# Designing a minibinder for a KEOPS Pcc1-like subunit

A methionine sits among leucines on a helix of the target, forming an oily patch beside the exposed edge of a β-strand. The target is the KEOPS complex Pcc1-like subunit from a Candidatus Bathyarchaeota archaeon, and the binder has 76 residues. Every structure and binding change described here comes from computation, and none has been observed in an experiment.

Target sequence: MGAGMRHEAILRIPVSDRELARAFLAALLPEAEEPPTDRLRAEVKLEGRVLVITIRASDTSSLRAGLNSYMSWLKAMESACSVAGGAGHPSGSRRGPA

Starting binder: QEEEIEEIIEEMAEEFRERLEEEREESDEIGVRFSPGEPPFEFEFYAEDDEDDEEFFEELLEIAMDVLKQLLRLLQ

The predicted pose of the binder on its target:
């Protein structure tokens, strides 16, 4: 439960492509289901194409670590999509690669 | 250019900081929602300020500001 979790951050991040959003969710779910300590809990879900990440922590060190981890993963996934979908298109890639 | 983006990010992050500080002054619990509309993300931050500790608030503020800046860069 969240009895000892006094801090909460909620990120709602739109993803331009539905399949990409599902990929982000799938990559983050296992991490959210296996928190690294008892001081941190995370939930990840997808509302349409909006990725919703909820992070709860019992202290500020855990909150910082959790948020940094998820932001690092988002940054890495965003970079991977940019490379795979064509580096020159910031609005996302709609072309189907062969 | 990157410097202009950084300045915009800093301005939005400072707006968020001011709102967090105002919320703290009005309550022992901090609950702030930031939704700039463009980029269209939402960032909500909630903390219980049970200890009334300036170092505690400053640490939470630093964490929230860092995440906000990262979100703004990510969604540019």
């Amino acid at each position: 439960m969240g009895a000892g979790m006094r801090h909460e951050a909620i990120l709602r991040i739109p993803v331009s492509d539905r399949e990409l959003a599902r990929a982000f969710l799938a990559a983050l779910l296992p991490e959210a289901e296996e928190p690294p300590t008892d001081r941190l809990r995370a939930e990840v879900k997808l509302e349409g194409r909006v990725l919703v990440i909820t992070i709860r922590a019992s202290d500020t060190s855990s909150l910082r670590a959790g948020l940094n981890s998820y932001m690092s993963w988002l940054k890495a996934m965003e970079s991977a999509c940019s490379v795979a979908g064509g580096a020159g298109h910031p609005s996302g890639s709609r072309r189907g690669p062969a | 250019q990157e410097e202009e983006i950084e300045e915009i990010i800093e301005e939005m992050a400072e707006e968020f900081r001011e709102r967090l500080e105002e919320e703290r002054e009005e309550s022992d619990e901090i609950g702030v929602r930031f939704s700039p509309g463009e980029p269209p993300f939402e960032f909500e931050f909630y903390a219980e300020d049970d200890e009334d500790d300036e170092e505690f608030f400053e640490e939470l503020l630093e964490i929230a500001m860092d995440v906000l800046k990262q979100l703004l860069r990510l969604l540019q």

The binder's second strand pairs with the target's, with backbone hydrogen bonds running from binder E42, E44, Y46 and E48 to target R12, I10, E8 and R6, respectively. Its second helix lies along the target's helix, from T60 past that methionine, M71, to E78. Each mutant is built on the current lead, the best design so far, and compared with it. Swap positions always refer to the binder.

## The pairing strand and the loop before it

Does swapping F to W at position 45 reduce the binder's affinity for the target? Yes, the prediction is that it does. Binder F45 reaches from the pairing strand to rest against target L63, and tryptophan keeps that contact. The contacts alone do not explain the loss, though the larger ring may be an awkward fit.

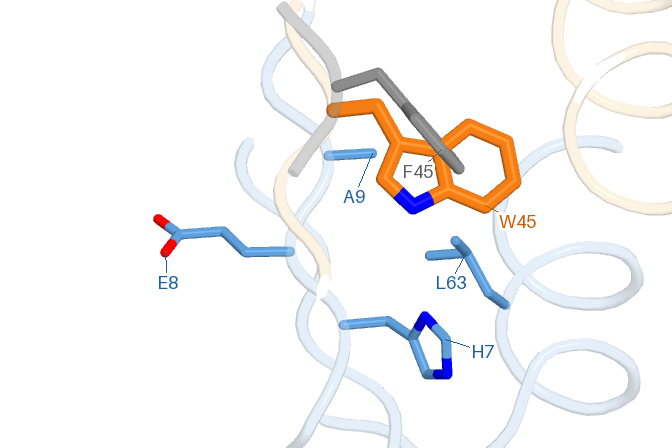
F to W at position 45 near target H7, E8, A9 and L63, with the old side chain in gray, the new one in orange and target residues in blue. Here and below, any dashes link polar atoms that lie close in one sampled model; the text goes by what most predictions agree on, which may be fewer bonds.

How is the thermodynamic favourability of binding affected by F to Q at position 45? It is predicted to fall steeply, and the mutant has no reliable modelled placement on the target. Glutamine puts a polar amide where a hydrophobic ring met target L63, and burying that amide is probably costly.

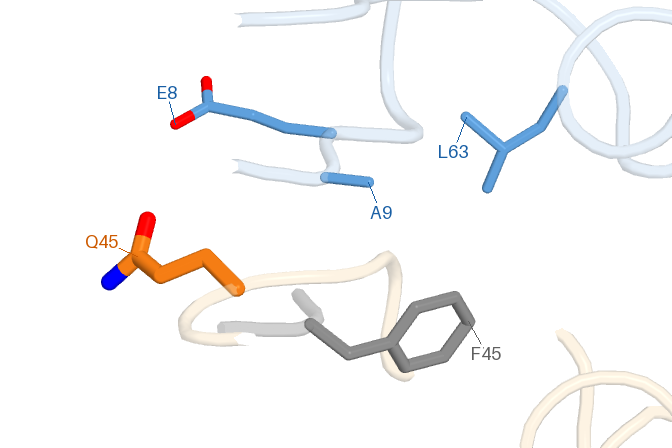
F to Q at position 45, with target E8, A9 and L63.

With F to Q at position 41, is binding tightened or loosened? Greatly loosened, by the look of the prediction, which leaves the binder's placement uncertain. Binder F41, in the loop before the strand, only grazes target R12 and P14. So little contact hardly accounts for the drop; the ring may instead help hold the binder's own loop in shape.

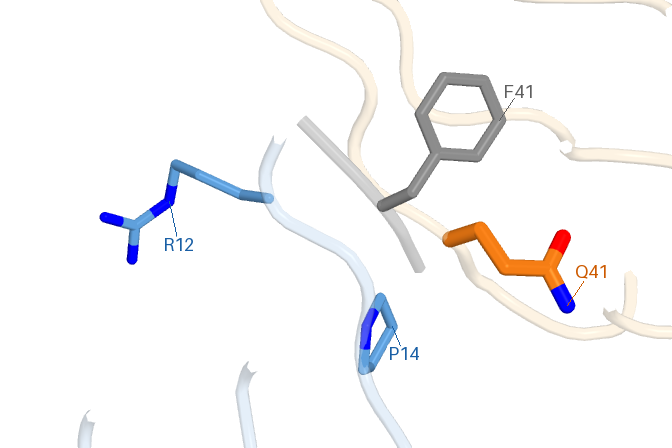
F to Q at position 41, with target R12 and P14.

Would A to I at position 47 likely compromise the binder's hold on the target? Yes, the computed hold weakens. Alanine at this strand position just brushes target R6 and H7, whereas isoleucine presses against H7, and binder Y46 gains contact with target I10. The extra contact brings no benefit, perhaps because a bulky, branched side chain crowds the paired strands.

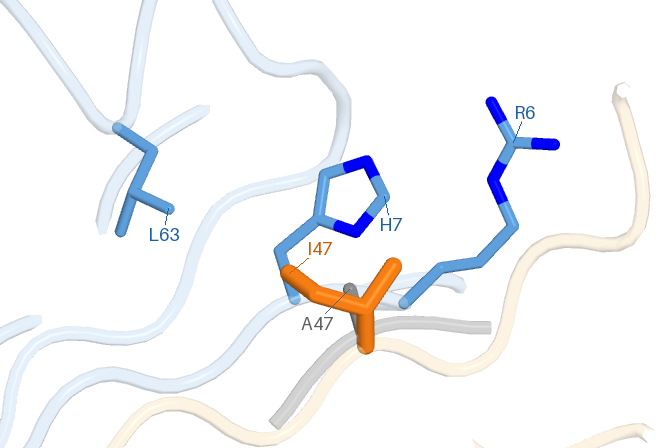
A to I at position 47, with target R6, H7 and L63.

## Where helix and strand meet the target

True or false: compared with the current lead, L to M at position 75 changes binding very little. False; predicted binding deteriorates. Binder L75, at the end of the second helix, rests on target I13. Methionine reaches both I13 and P14, but farther away binder E59 loses its salt bridge to target R64. A flexible chain may fill this spot less well than leucine does.

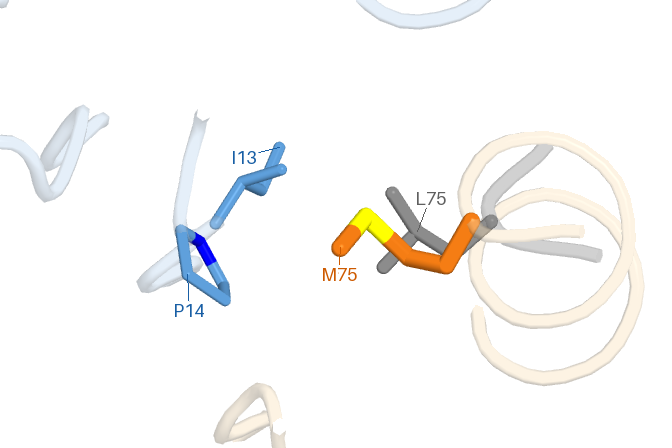
L to M at position 75, with target I13 and P14.

Does F to K at position 45 reduce affinity? Yes, sharply in the prediction, and no dependable binding arrangement emerges. Lysine brings a charge to the spot where phenylalanine lay against target L63. As with glutamine, the likely problem is a water-loving group in an oily space.

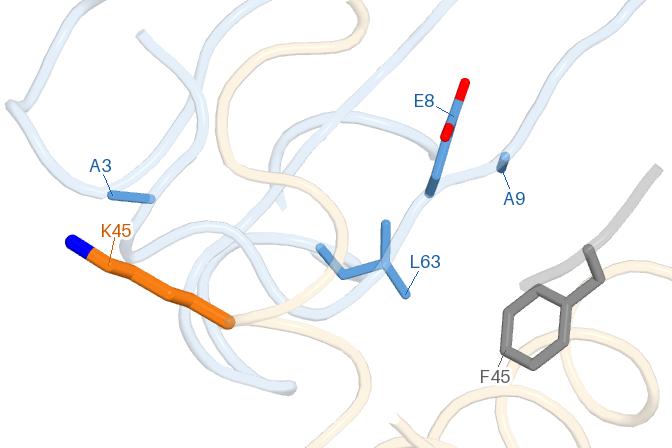
F to K at position 45, laid onto the earlier design's pose, with target A3, E8, A9 and L63.

What does L to V at position 71 do to the thermodynamic favourability of binding? The computed favourability goes down. Binder L71 touches target I13 and M71, bridging the target's strand and helix. Valine still meets both, although the salt bridge from binder E59 to target R64 disappears. Being shorter and less suited to a helix, valine plausibly makes a looser fit.

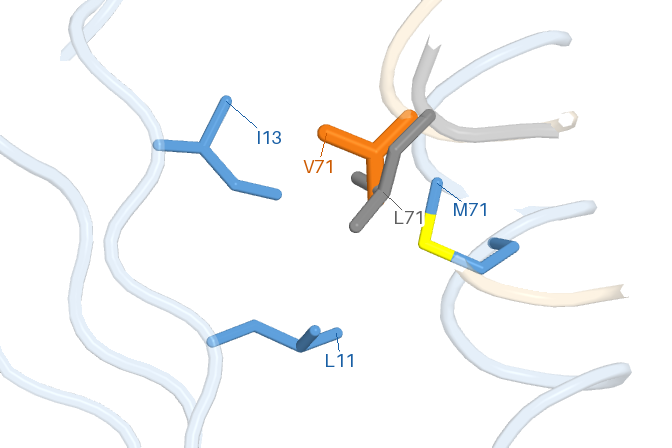
L to V at position 71, with target L11, I13 and M71.

With E to N at position 44 and E to T at position 59, is binding tightened or loosened? Loosened, as modelled. On the strand, asparagine keeps the backbone hydrogen bond to target I10 but loses glutamate's packing against it. On the helix, threonine still touches target T60 but gives up the hydrogen bond to it and the salt bridge to R64. Either swap could be responsible.

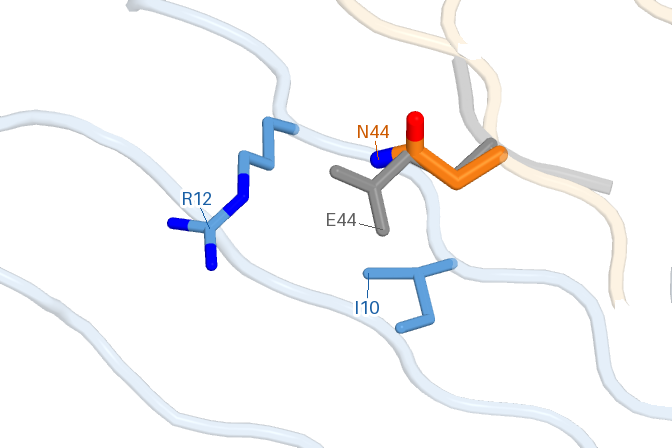
E to N at position 44, with target I10 and R12.

Would F to L at position 45 likely compromise the binder's hold? Unlikely; the hold is predicted to tighten, and this mutant becomes the current lead. Leucine only skims target E8, A9 and L63, where phenylalanine sat firmly on L63, and binder E59 loses its salt bridge to target R64. These contacts do not explain the gain. Taken together, the swaps here suggest that the position needs a hydrophobic side chain, and that a smaller one lets the surrounding surfaces settle together more comfortably.

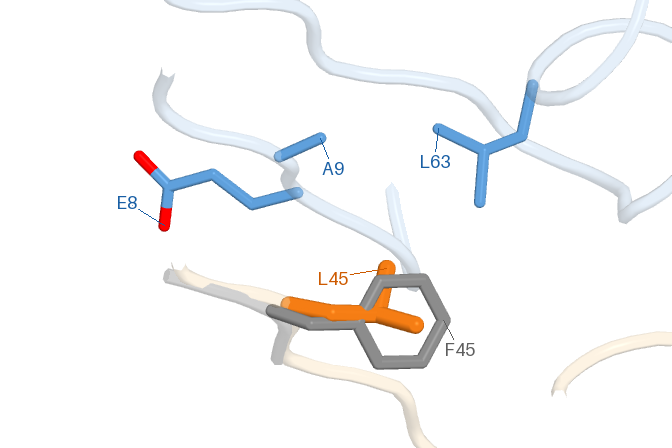
F to L at position 45, with target E8, A9 and L63.

## The margins of the interface

True or false: Y to V at position 46, together with E to Y at position 62, changes binding very little. False; the mutant is expected to bind less well than the current lead, which now carries L45. Valine preserves the backbone hydrogen bond to target E8. On the helix, tyrosine lies against target R64 in place of glutamate's salt bridge. Binder E59 regains its bridge to R64, while binder E44 loses one to target R12. The altered charge pairing may matter, but the two swaps cannot be judged separately.

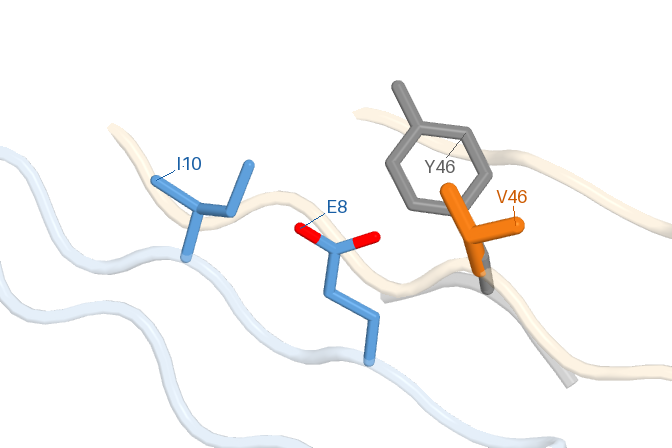
Y to V at position 46, with target E8 and I10.

Does F to Y at position 41 reduce affinity? Yes, modelled affinity falls. Tyrosine settles against target I13 and P14, making more contact than phenylalanine did, and binder P39 replaces P40 against P14. However, binder L71 and L75 both lose their contact with target I13. The added hydroxyl seems to rearrange this corner at the helix's expense, and neither of the more polar replacements matches phenylalanine.

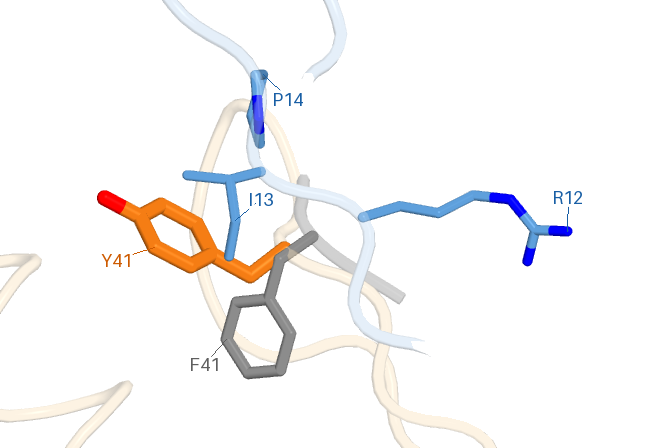
F to Y at position 41, with target R12, I13 and P14.

How is the favourability of binding affected by A to S at position 47 combined with E to T at position 59? It goes up in the prediction, and both swaps pass into the current lead. Where alanine rested against target H7, serine forms a hydrogen bond to it while staying small. Threonine keeps contact with target T60 but drops glutamate's hydrogen bond. Elsewhere, binder I63 gains contact with target L63, and binder P39 takes over from P40 at target P14. Serine's new bond is an appealing explanation, but neither swap is tested alone, and T59 also appears in an earlier mutant that fared worse.

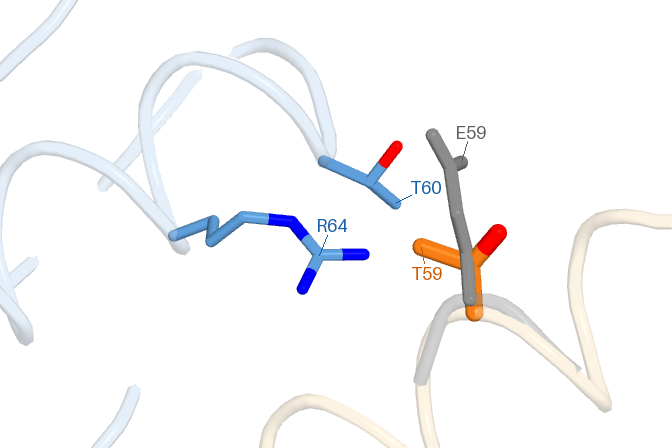
E to T at position 59, with target T60 and R64.

## The binder's helix and outlying positions

With Q to S at position 1 and L to I at position 74, is binding tightened or loosened? Loosened, the prediction suggests, relative to the current lead with L45, S47 and T59. Position 1 makes no lasting target contact either way. Binder L74 lies against target L74 and E78, and isoleucine adds K75. Binder F41 and F43 pick up target I13 and A9, and P40 replaces P39 at target P14, but binder L71 loses I13. That lost contact could outweigh the gains, though which swap causes it is unclear.

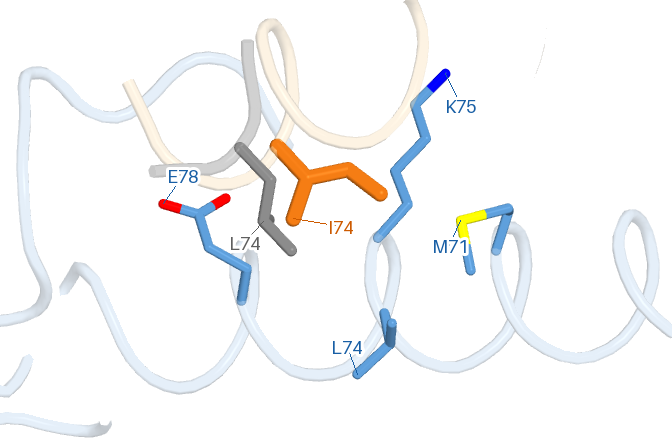
L to I at position 74, with target M71, L74, K75 and E78.

Would V to T at position 67 likely compromise the hold? Yes, severely according to the prediction, which no longer places the binder with any certainty. Binder V67 sits against target L67 in the middle of the helical contact. Threonine has nearly the same shape but trades a methyl group for a hydroxyl, which points to buried polarity as the problem.

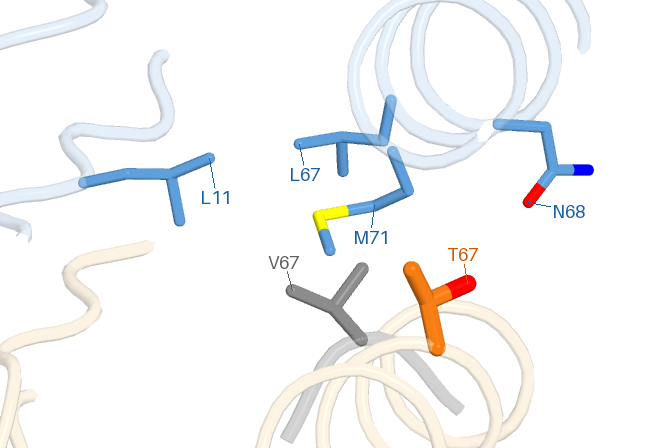
V to T at position 67, laid onto the earlier design's pose, with target L11, L67, N68 and M71.

True or false: G to S at position 37 plus A to F at position 64 changes binding very little. False; computed binding deteriorates. Neither the loop position nor the helix position keeps up a contact with the target, before or after, and the only shift is binder P40 replacing P39 at target P14. The interface offers little explanation. Losing a flexible glycine or adding a large ring might strain the binder's own fold.

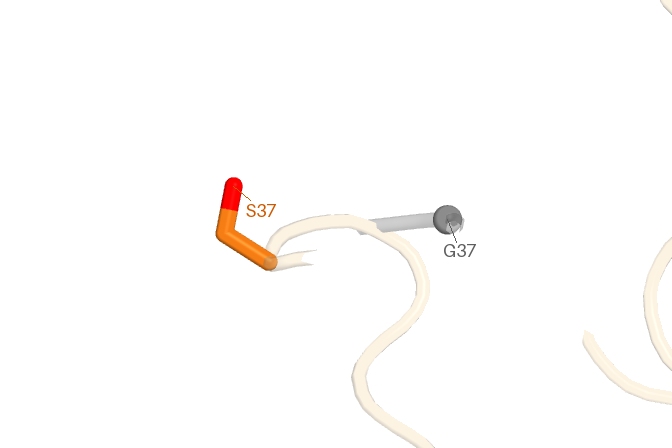
G to S at position 37, with the old binder laid onto the new pose and no target residue close enough to be drawn.

Does L to A at position 72, paired with L to I at position 74, reduce affinity? No, predicted affinity stays about the same, and the current lead is kept. Position 72 has no lasting target contact with either side chain. Isoleucine again touches target K75 as well as L74 and E78. Binder Q70 gains a hydrogen bond to target N68, while binder P39 loses target P14. Isoleucine thus seems tolerable in this pairing, with no sign of an advantage.

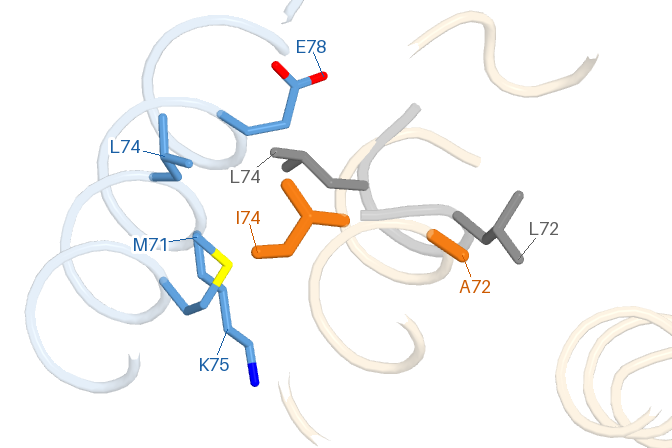
L to I at position 74 and L to A at position 72, with target M71, L74, K75 and E78.

## What the target asks of a binder

The best design carries F to L at position 45, A to S at position 47 and E to T at position 59. It is predicted to bind far better than the starting binder, with a confidently modelled interface.

Final binder: QEEEIEEIIEEMAEEFRERLEEEREESDEIGVRFSPGEPPFEFELYSEDDEDDEEFFETLLEIAMDVLKQLLRLLQ

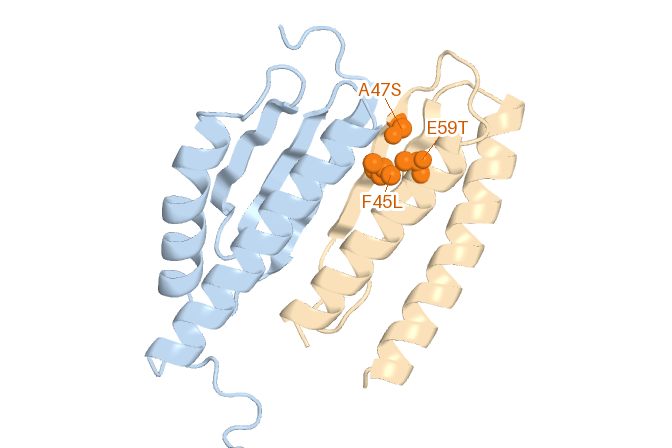
The whole final complex, with the target in pale blue, the binder in pale orange and the side chains that differ from the start as orange spheres.

The predictions favor a strand that pairs with the target's edge through the backbone of binder positions 42, 44, 46 and 48. Along it, F43 covers target L11, and position 45 does best with leucine, a hydrophobic side chain of moderate size. Small, polar S47, bonded to target H7, is favored in combination with T59 against target T60.

On the helix, the favored design keeps hydrophobic side chains: binder I63 against target L63, V67 against L67, L71 against I13 and M71, L74 against the target's own L74, and L75 against I13. At the margins, binder E42 and E62 form salt bridges with target R12 and R64, and phenylalanine remains the preferred residue at position 41.

The predictions argue most strongly against polar side chains at positions 41, 45 and 67. They also disfavor extra bulk at 45 and 47, valine at 71 and methionine at 75. Added contact is not enough here: several mutants touch more of the target at the swapped position and are still predicted to bind less well.